Side-chain replacements in a nanobody designed against a Rudanella Tudor domain-containing protein

Target, from a Tudor domain-containing protein of Rudanella: MRQAITRDQLFEGAVVLYDGQERYTAIVQSVGKEQVCLLDIYGFCEERSTYSELRPCAISHYTLCRLGFRETEPLSTCYTMVLQTGRRPVSLYRKDRVWVLQIEANVVYVESLHQLQLVIWSLTGVMLKPMPAQPELEDDLINY

Starting nanobody (VHH), numbered sequentially along the chain: EVQLVESGGGLVQAGGSLRLSCVASGITIKRRALAWYRQPPGNERDWVATIDNTKTYYADSVKGRFTVSRDNAKNTLYLQMNSLEPEDTATYYCWDEYKQIWGQGTLVTVSS

The predicted pose of the binder on its target:
């Protein structure tokens, strides 16, 4: 049903599901010829995986927020953000069991988080990467 | 095997309260991003609340009425639902972001 992830779909910062000896949501750290280096989405576990062990990651409230999206009133299924470059608004909403991405006149259906990242990059030149899981947000006065 | 099992749903009058539970097995919920979603009859599954480590987040439609929390000792996620309205009628699911798994759901029916 879902398309397999191929090497040309992966990039540093892609959010994927690692489904090898363990199963967890991960962020691609580097893409090699034979292997992909991963860090879990919380930043604790590193892994080297093959491409065949990677699956598309579901779009969810948590992963969208990690990419900079925010839920928009009145619908809990509509998310928006403004890209830092060009201040271009981006809308993503759930309709008829599909995710619909809208950037200006462009309307694109997406099924997974890494595909969402790729489409936004291809339309805007901006590669969205997940923000750090917690350190700055847990400490109000983090100054290094 | 990793499982999430919701319970606590039922029939309640408008203005009433319910507490939902989601018991996890095969994983620990400590410091995990966990969420509640709901699916109203004939509609899409909508986000309700998330607990991420110590921080909580709520959909605008439930802010001030619902509270998400966890008990690490019981490996259980809770959703306290107060001032229930008929539009809160839905099947409620818990979700683990890390493993990408859903529970089976528990039905909440709010009558007027």
């Amino acid at each position: 049903m879902r398309q397999a992830i191929t090497r040309d779909q992966l990039f540093e910062g892609a959010v994927v599901l690692y489904d090898g000896q363990e199963r967890y949501t991960a962020i691609v750290q580097s893409v090699g010829k034979e292997q992909v280096c991963l860090l879990d989405i919380y930043g604790f576990c590193e892994e080297r995986s093959t491409y065949s062990e990677l699956r598309p990651c579901a779009i969810s409230h948590y992963t969208l927020c990690r990419l900079g999206f925010r839920e928009t009133e009145p619908l809990s299924t509509c998310y928006t953000m403004v890209l830092q470059t060009g201040r271009r608004p981006v809308s993503l909403y759930r309709k008829d069991r599909v995710w619909v991405l809208q950037i200006e006149a462009n309307v694109v259906y997406v099924e997974s988080l890494h595909q969402l990242q790729l489409v936004i990059w291809s339309l805007t030149g901006v590669m969205l990467k997940p923000m750090p899981a917690q350190p700055e947000l847990e400490d109000d006065l983090i100054n290094y | 095997e990793v499982q999430l099992v919701e319970s606590g749903g039922g029939l309640v009058q408008a203005g009433g309260s319910l507490r939902l539970s989601c018991v996890a097995s095969g994983i620990t919920i400590k410091r995990r991003a966990l969420a509640w979603y709901r699916q109203p009859p004939g509609n899409e599954r909508d986000w309700v609340a998330t607990i991420d480590n110590t921080k909580t987040y709520y959909a605008d439609s439930v802010k001030g009425r619902f509270t998400v929390s966890r008990d690490n000792a019981k490996n259980t996620l809770y959703l306290q639902m107060n001032s229930l309205e008929p539009e809160d009628t839905a099947t409620y699911y818990c979700w683990d972001e890390y493993k990408q798994i859903w529970g089976q759901g528990t039905l909440v029916t709010v009558s007027s």

All structures and binding effects described here are computed, not measured.

Mutant 1. A33L+T50D probably lowers affinity, according to the prediction. In the parent, here the starting design, binder A33 (CDR1) lies against target Y42 and Y62 and hydrogen-bonds to Y42 through its backbone, while T50 (CDR2) grazes target H61. The mutant docks differently, with L33 against target S60 and D50 salt-bridged to target R94. Leucine may be too large for the alanine's site.

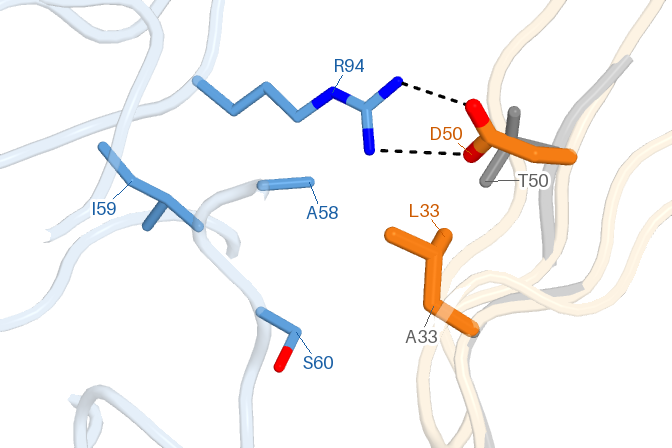
A33L+T50D near target S60 and R94, with the old binder laid onto the new pose (old side chains gray, new ones orange, target residues blue). Here and below, any dashes link polar atoms that lie close in one sampled model; some don't hold up in repeat predictions, and the text doesn't count them.

Mutant 2. As a result of W95I+Y98W, much predicted affinity is lost. In CDR3, the parent's W95 only brushes target S60, but Y98 rests against target Y24, D40 and Y42, hydrogen-bonds to D40 and pairs backbones with T25. No reliable complex emerges. Tryptophan's bulk and lack of a hydroxyl may be responsible, although W95I could contribute.

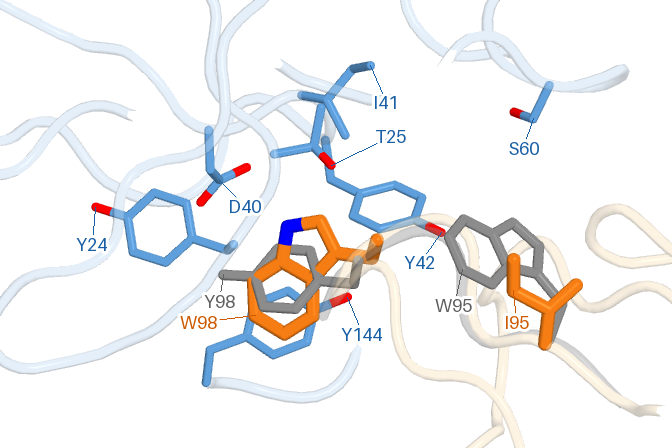
W95I+Y98W with target Y24, T25, D40, Y42 and S60.

Mutant 3. In the A59G+E97Y mutant, predicted binding is far weaker than in the parent. Binder A59 (CDR2) is marginal to target E71 and S76. Binder E97 (CDR3) hydrogen-bonds to target S60, contacts Y62 and T63, and bonds through its backbone to T25. The mutant's placement is uncertain, plausibly because an aromatic ring cannot substitute for the carboxylate.

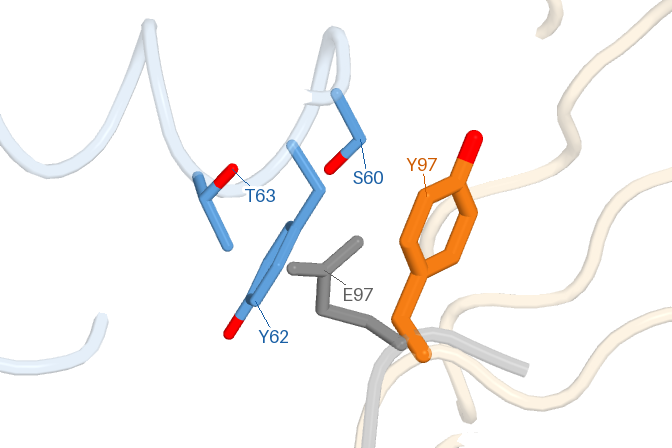
E97Y with target S60, Y62 and T63.

Mutant 4. With R31W+E97V, interaction with the target is predicted to be strongly disfavoured. Binder R31 (CDR1) only skims target F44, so the likelier cause is valine at 97, whose short, nonpolar side chain cannot hydrogen-bond to target S60. The mutant finds no dependable binding mode.

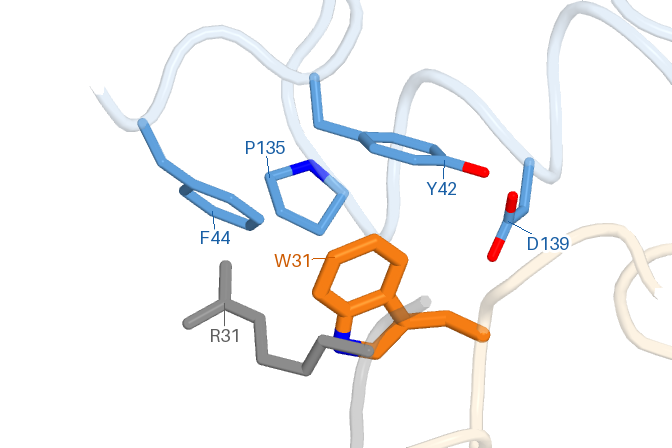
R31W with target Y42, F44, P135 and D139.

Mutant 5. For this binder, N53S+E97P greatly hinders modelled binding. The parent's N53 (CDR2) contacts and hydrogen-bonds to target Q134, which serine may not reach. Proline at 97 removes the carboxylate and restricts the backbone beside target T25. The complex cannot be modelled with confidence, and either replacement may contribute.

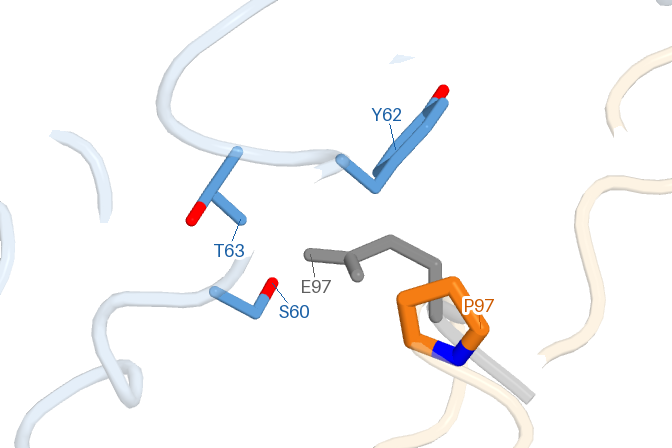
E97P with target S60, Y62 and T63.

Mutant 6. Computationally, the binder carrying N53P+K99M binds comparably to the parent, which is retained. Binder P53 gives up target Q134 for glancing contact with D139 and I142. In CDR3, M99 loses the lysine's salt bridge to target E22 but lies along R23 and keeps its own backbone hydrogen bond there. Binder D60 also approaches the like-charged target E71. The lost polar contacts appear dispensable or compensated.

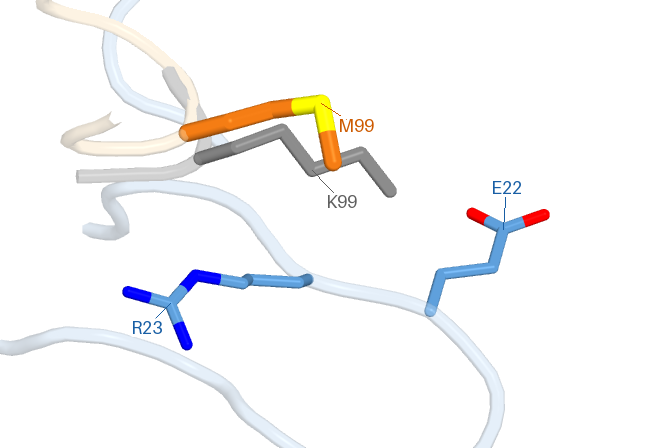
K99M with target E22 and R23.

Mutant 7. For T50A+Y98H, the prediction is a probable loss in affinity. Binder A50 grazes target H61 as threonine does. Binder H98 preserves the hydrogen bonds to target T25 and D40 and the contacts with Y24 and Y42, but no longer packs against D40. The smaller ring may fill this site less completely.

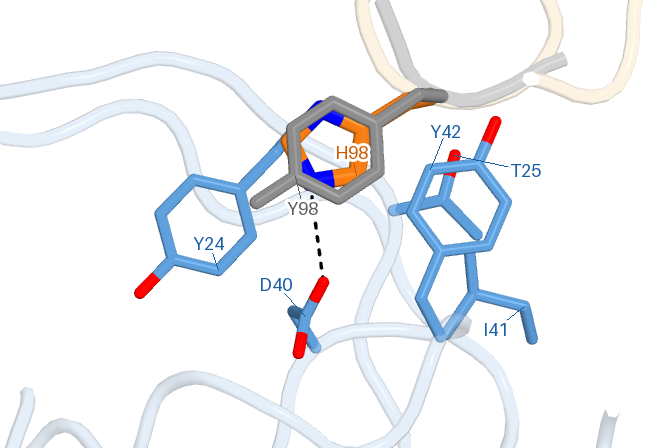
Y98H with target Y24, T25, D40, I41 and Y42.

Mutant 8. R32I+E97W results in a large loss of computed affinity. Binder R32 (CDR1) has only slight contact with target Y42, whereas tryptophan at 97 removes the carboxylate that bonds to target S60. No trustworthy complex is obtained, as with the earlier nonpolar or aromatic residues at this position.

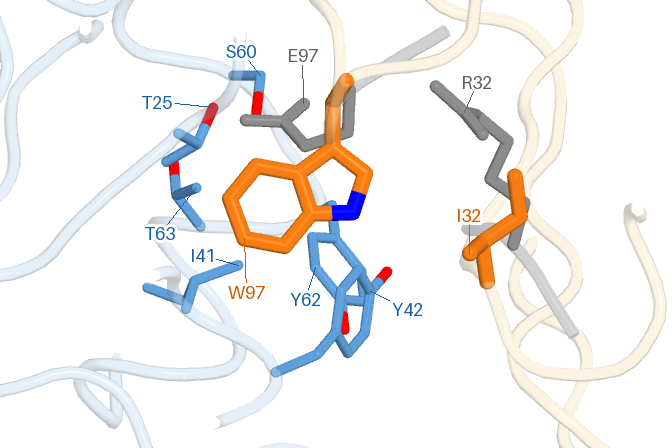
R32I+E97W with target T25, Y42, S60, Y62 and T63.

Mutant 9. In the A33M+T50I mutant, the modelled association is much weaker than in the parent. Binder M33 loses target Y42 and scarcely reaches Y62, and I50 makes no consistent contact. The nanobody shifts, bringing its I101 against target R23. As with leucine, a larger residue at 33 may displace the binder from the tyrosines, although position 50 changes in both cases.

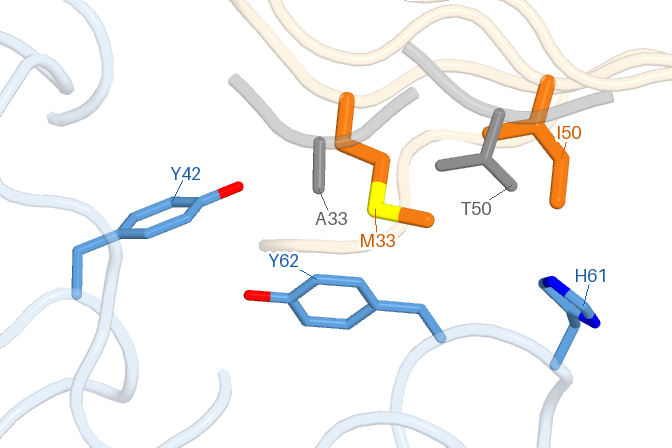
A33M+T50I with target Y42, H61 and Y62.

Mutant 10. Under E97M+Y98H, binding is expected to be heavily disfavoured. Methionine approximates glutamate's length but lacks its strong hydrogen-bond acceptors for target S60, and histidine shrinks the ring beside target D40. Docking becomes unreliable. Because H98 still permits a complex in mutant 7, E97M is the likelier cause.

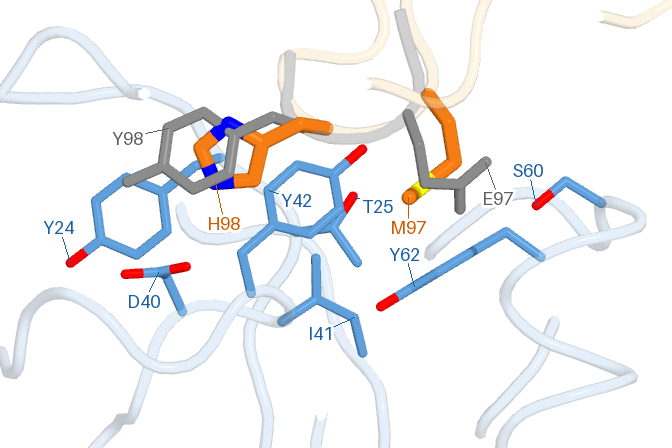
E97M+Y98H with target Y24, T25, D40, Y42, S60 and Y62.

Mutant 11. R31T+R32K helps predicted binding, and this mutant becomes the parent. In CDR1, K32 settles against target Y42, which arginine only brushes, while T31 lightly touches target Y42 and F44. The pose shifts, bringing binder D46 against target T77 and binder Y57 and K63 against target Y144. Slimmer side chains may allow closer seating, but the two effects are not separated.

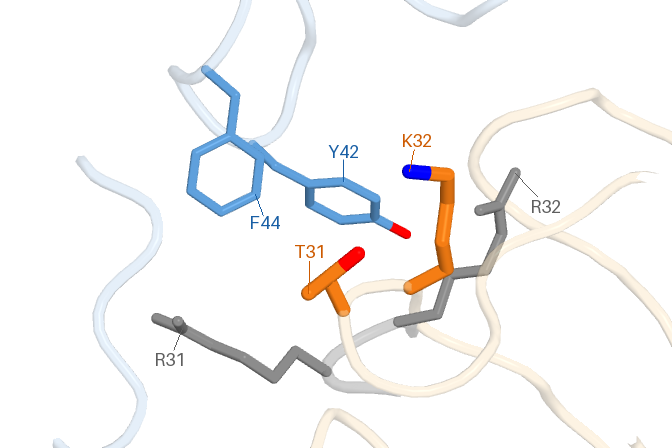
R31T+R32K with target Y42 and F44.

Mutant 12. In the calculation, the binder carrying A33R+Y98P compares very unfavourably with the new parent. There, binder A33 bonds through its backbone to target Y42, and Y98 contacts target Y24, D40, I41 and Y42. Arginine probably crowds the first site, while proline removes both the ring and the backbone NH available for pairing with target T25. No credible placement is found.

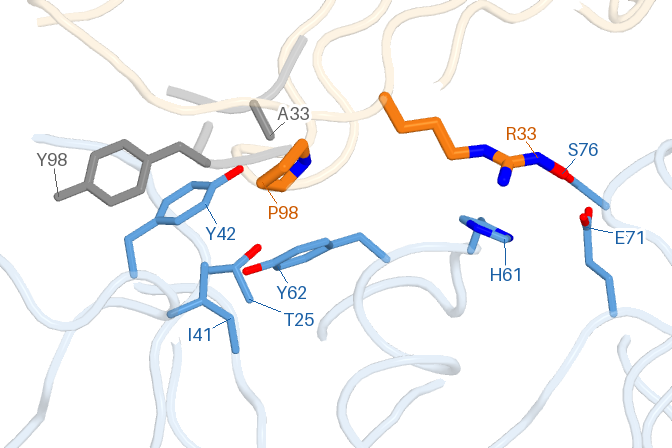
A33R+Y98P with target T25, I41, Y42 and Y62.

Mutant 13. T54S+K55R gives a probable gain in predicted affinity and is adopted. In the parent's CDR2, T54 has no stable contact and K55 only skims target E136 and D139. Now S54 hydrogen-bonds to target D140, and R55 lies against target Q134 and L137, bonding to Q134 and the P135 backbone. Arginine's multiple donors seem to suit this loop, and the new contacts apparently outweigh binder K63's departure from target Y144.

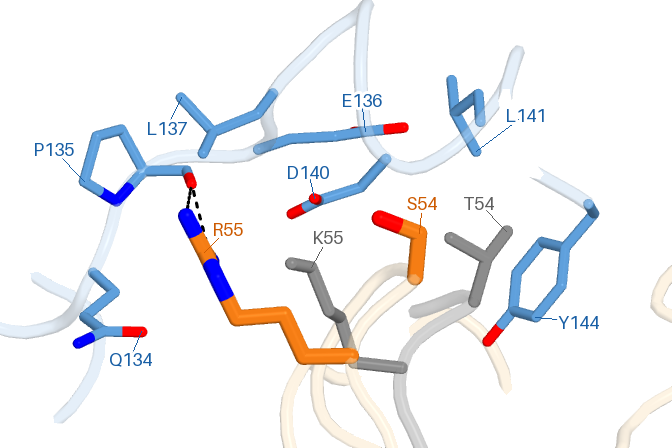
T54S+K55R with target Q134, P135, L137 and D140.

Mutant 14. As a result of K30S+N53R, modelled affinity is gained, and both replacements pass to the parent. Binder position 30 (CDR1) makes no persistent contact either way. Binder N53, by now resting on target E136, gives way to an arginine that spans target Y42 and the Q134 backbone, hydrogen-bonding to the latter. Binder D52 gains packing and a hydrogen bond with target Y42, W95 moves from target S60 to A58, and Q100 loses a hydrogen bond to target T25. The contacts point to R53, though it is not tested alone.

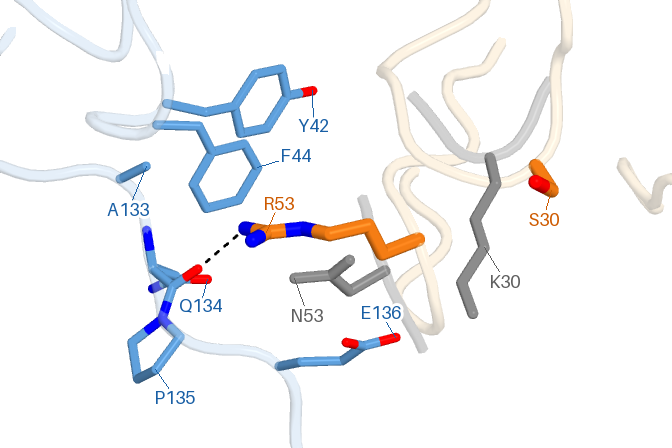
N53R+K30S with target Y42, F44, Q134 and E136.

Mutant 15. In the E97W+K99M mutant, computed binding is far weaker than in the parent. Binder E97 still bonds to target S60 and T25 in the parent, and K99 to target R23, but the mutant has no well-defined pose. Since M99 is tolerated in mutant 6, tryptophan at 97 is the probable cause.

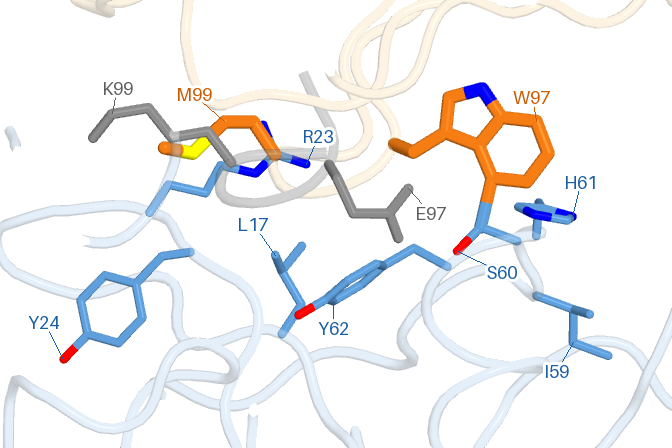
E97W+K99M with target R23, Y24, S60 and Y62.

The best design is mutant 14, carrying K30S+R31T+R32K+N53R+T54S+K55R. It is predicted to bind far better than the starting nanobody, with a confidently modelled interface.

Final sequence: EVQLVESGGGLVQAGGSLRLSCVASGITISTKALAWYRQPPGNERDWVATIDRSRTYYADSVKGRFTVSRDNAKNTLYLQMNSLEPEDTATYYCWDEYKQIWGQGTLVTVSS

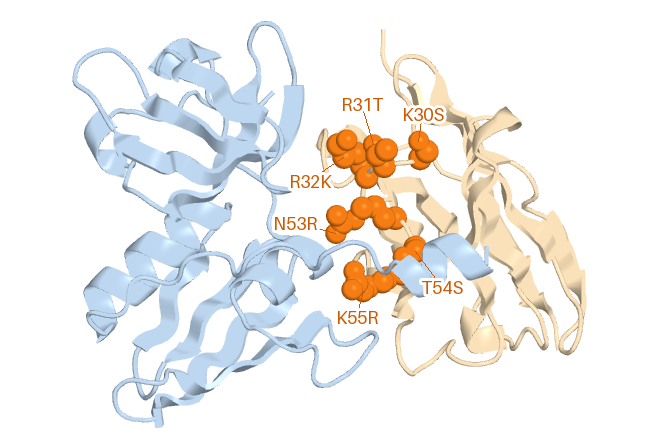
The final complex, with the target pale blue, the binder pale orange and side chains that differ from the start as orange spheres.

Against this target, the predictions favour a conserved CDR3: glutamate at 97 to hydrogen-bond with target S60, tyrosine at 98 against target Y24 and D40–Y42, and a backbone from 97 to 100 that bonds to target R23 and T25. Position 99 appears more permissive. Target Y42 is best surrounded by a small binder A33 together with K32, D52 and R53. Long hydrogen-bond donors at binder 53 and 55 suit the target's Q134–L137 loop, and a small hydroxyl at 54 suits target D140. In the binder framework, Y37 and W47 meet target H61 and E44 salt-bridges to target R94, although none of these is varied. The predictions argue against bulk at 33, nonpolar or aromatic residues at 97, and tryptophan, histidine or proline at 98, with the caveat that every replacement is assessed as part of a pair.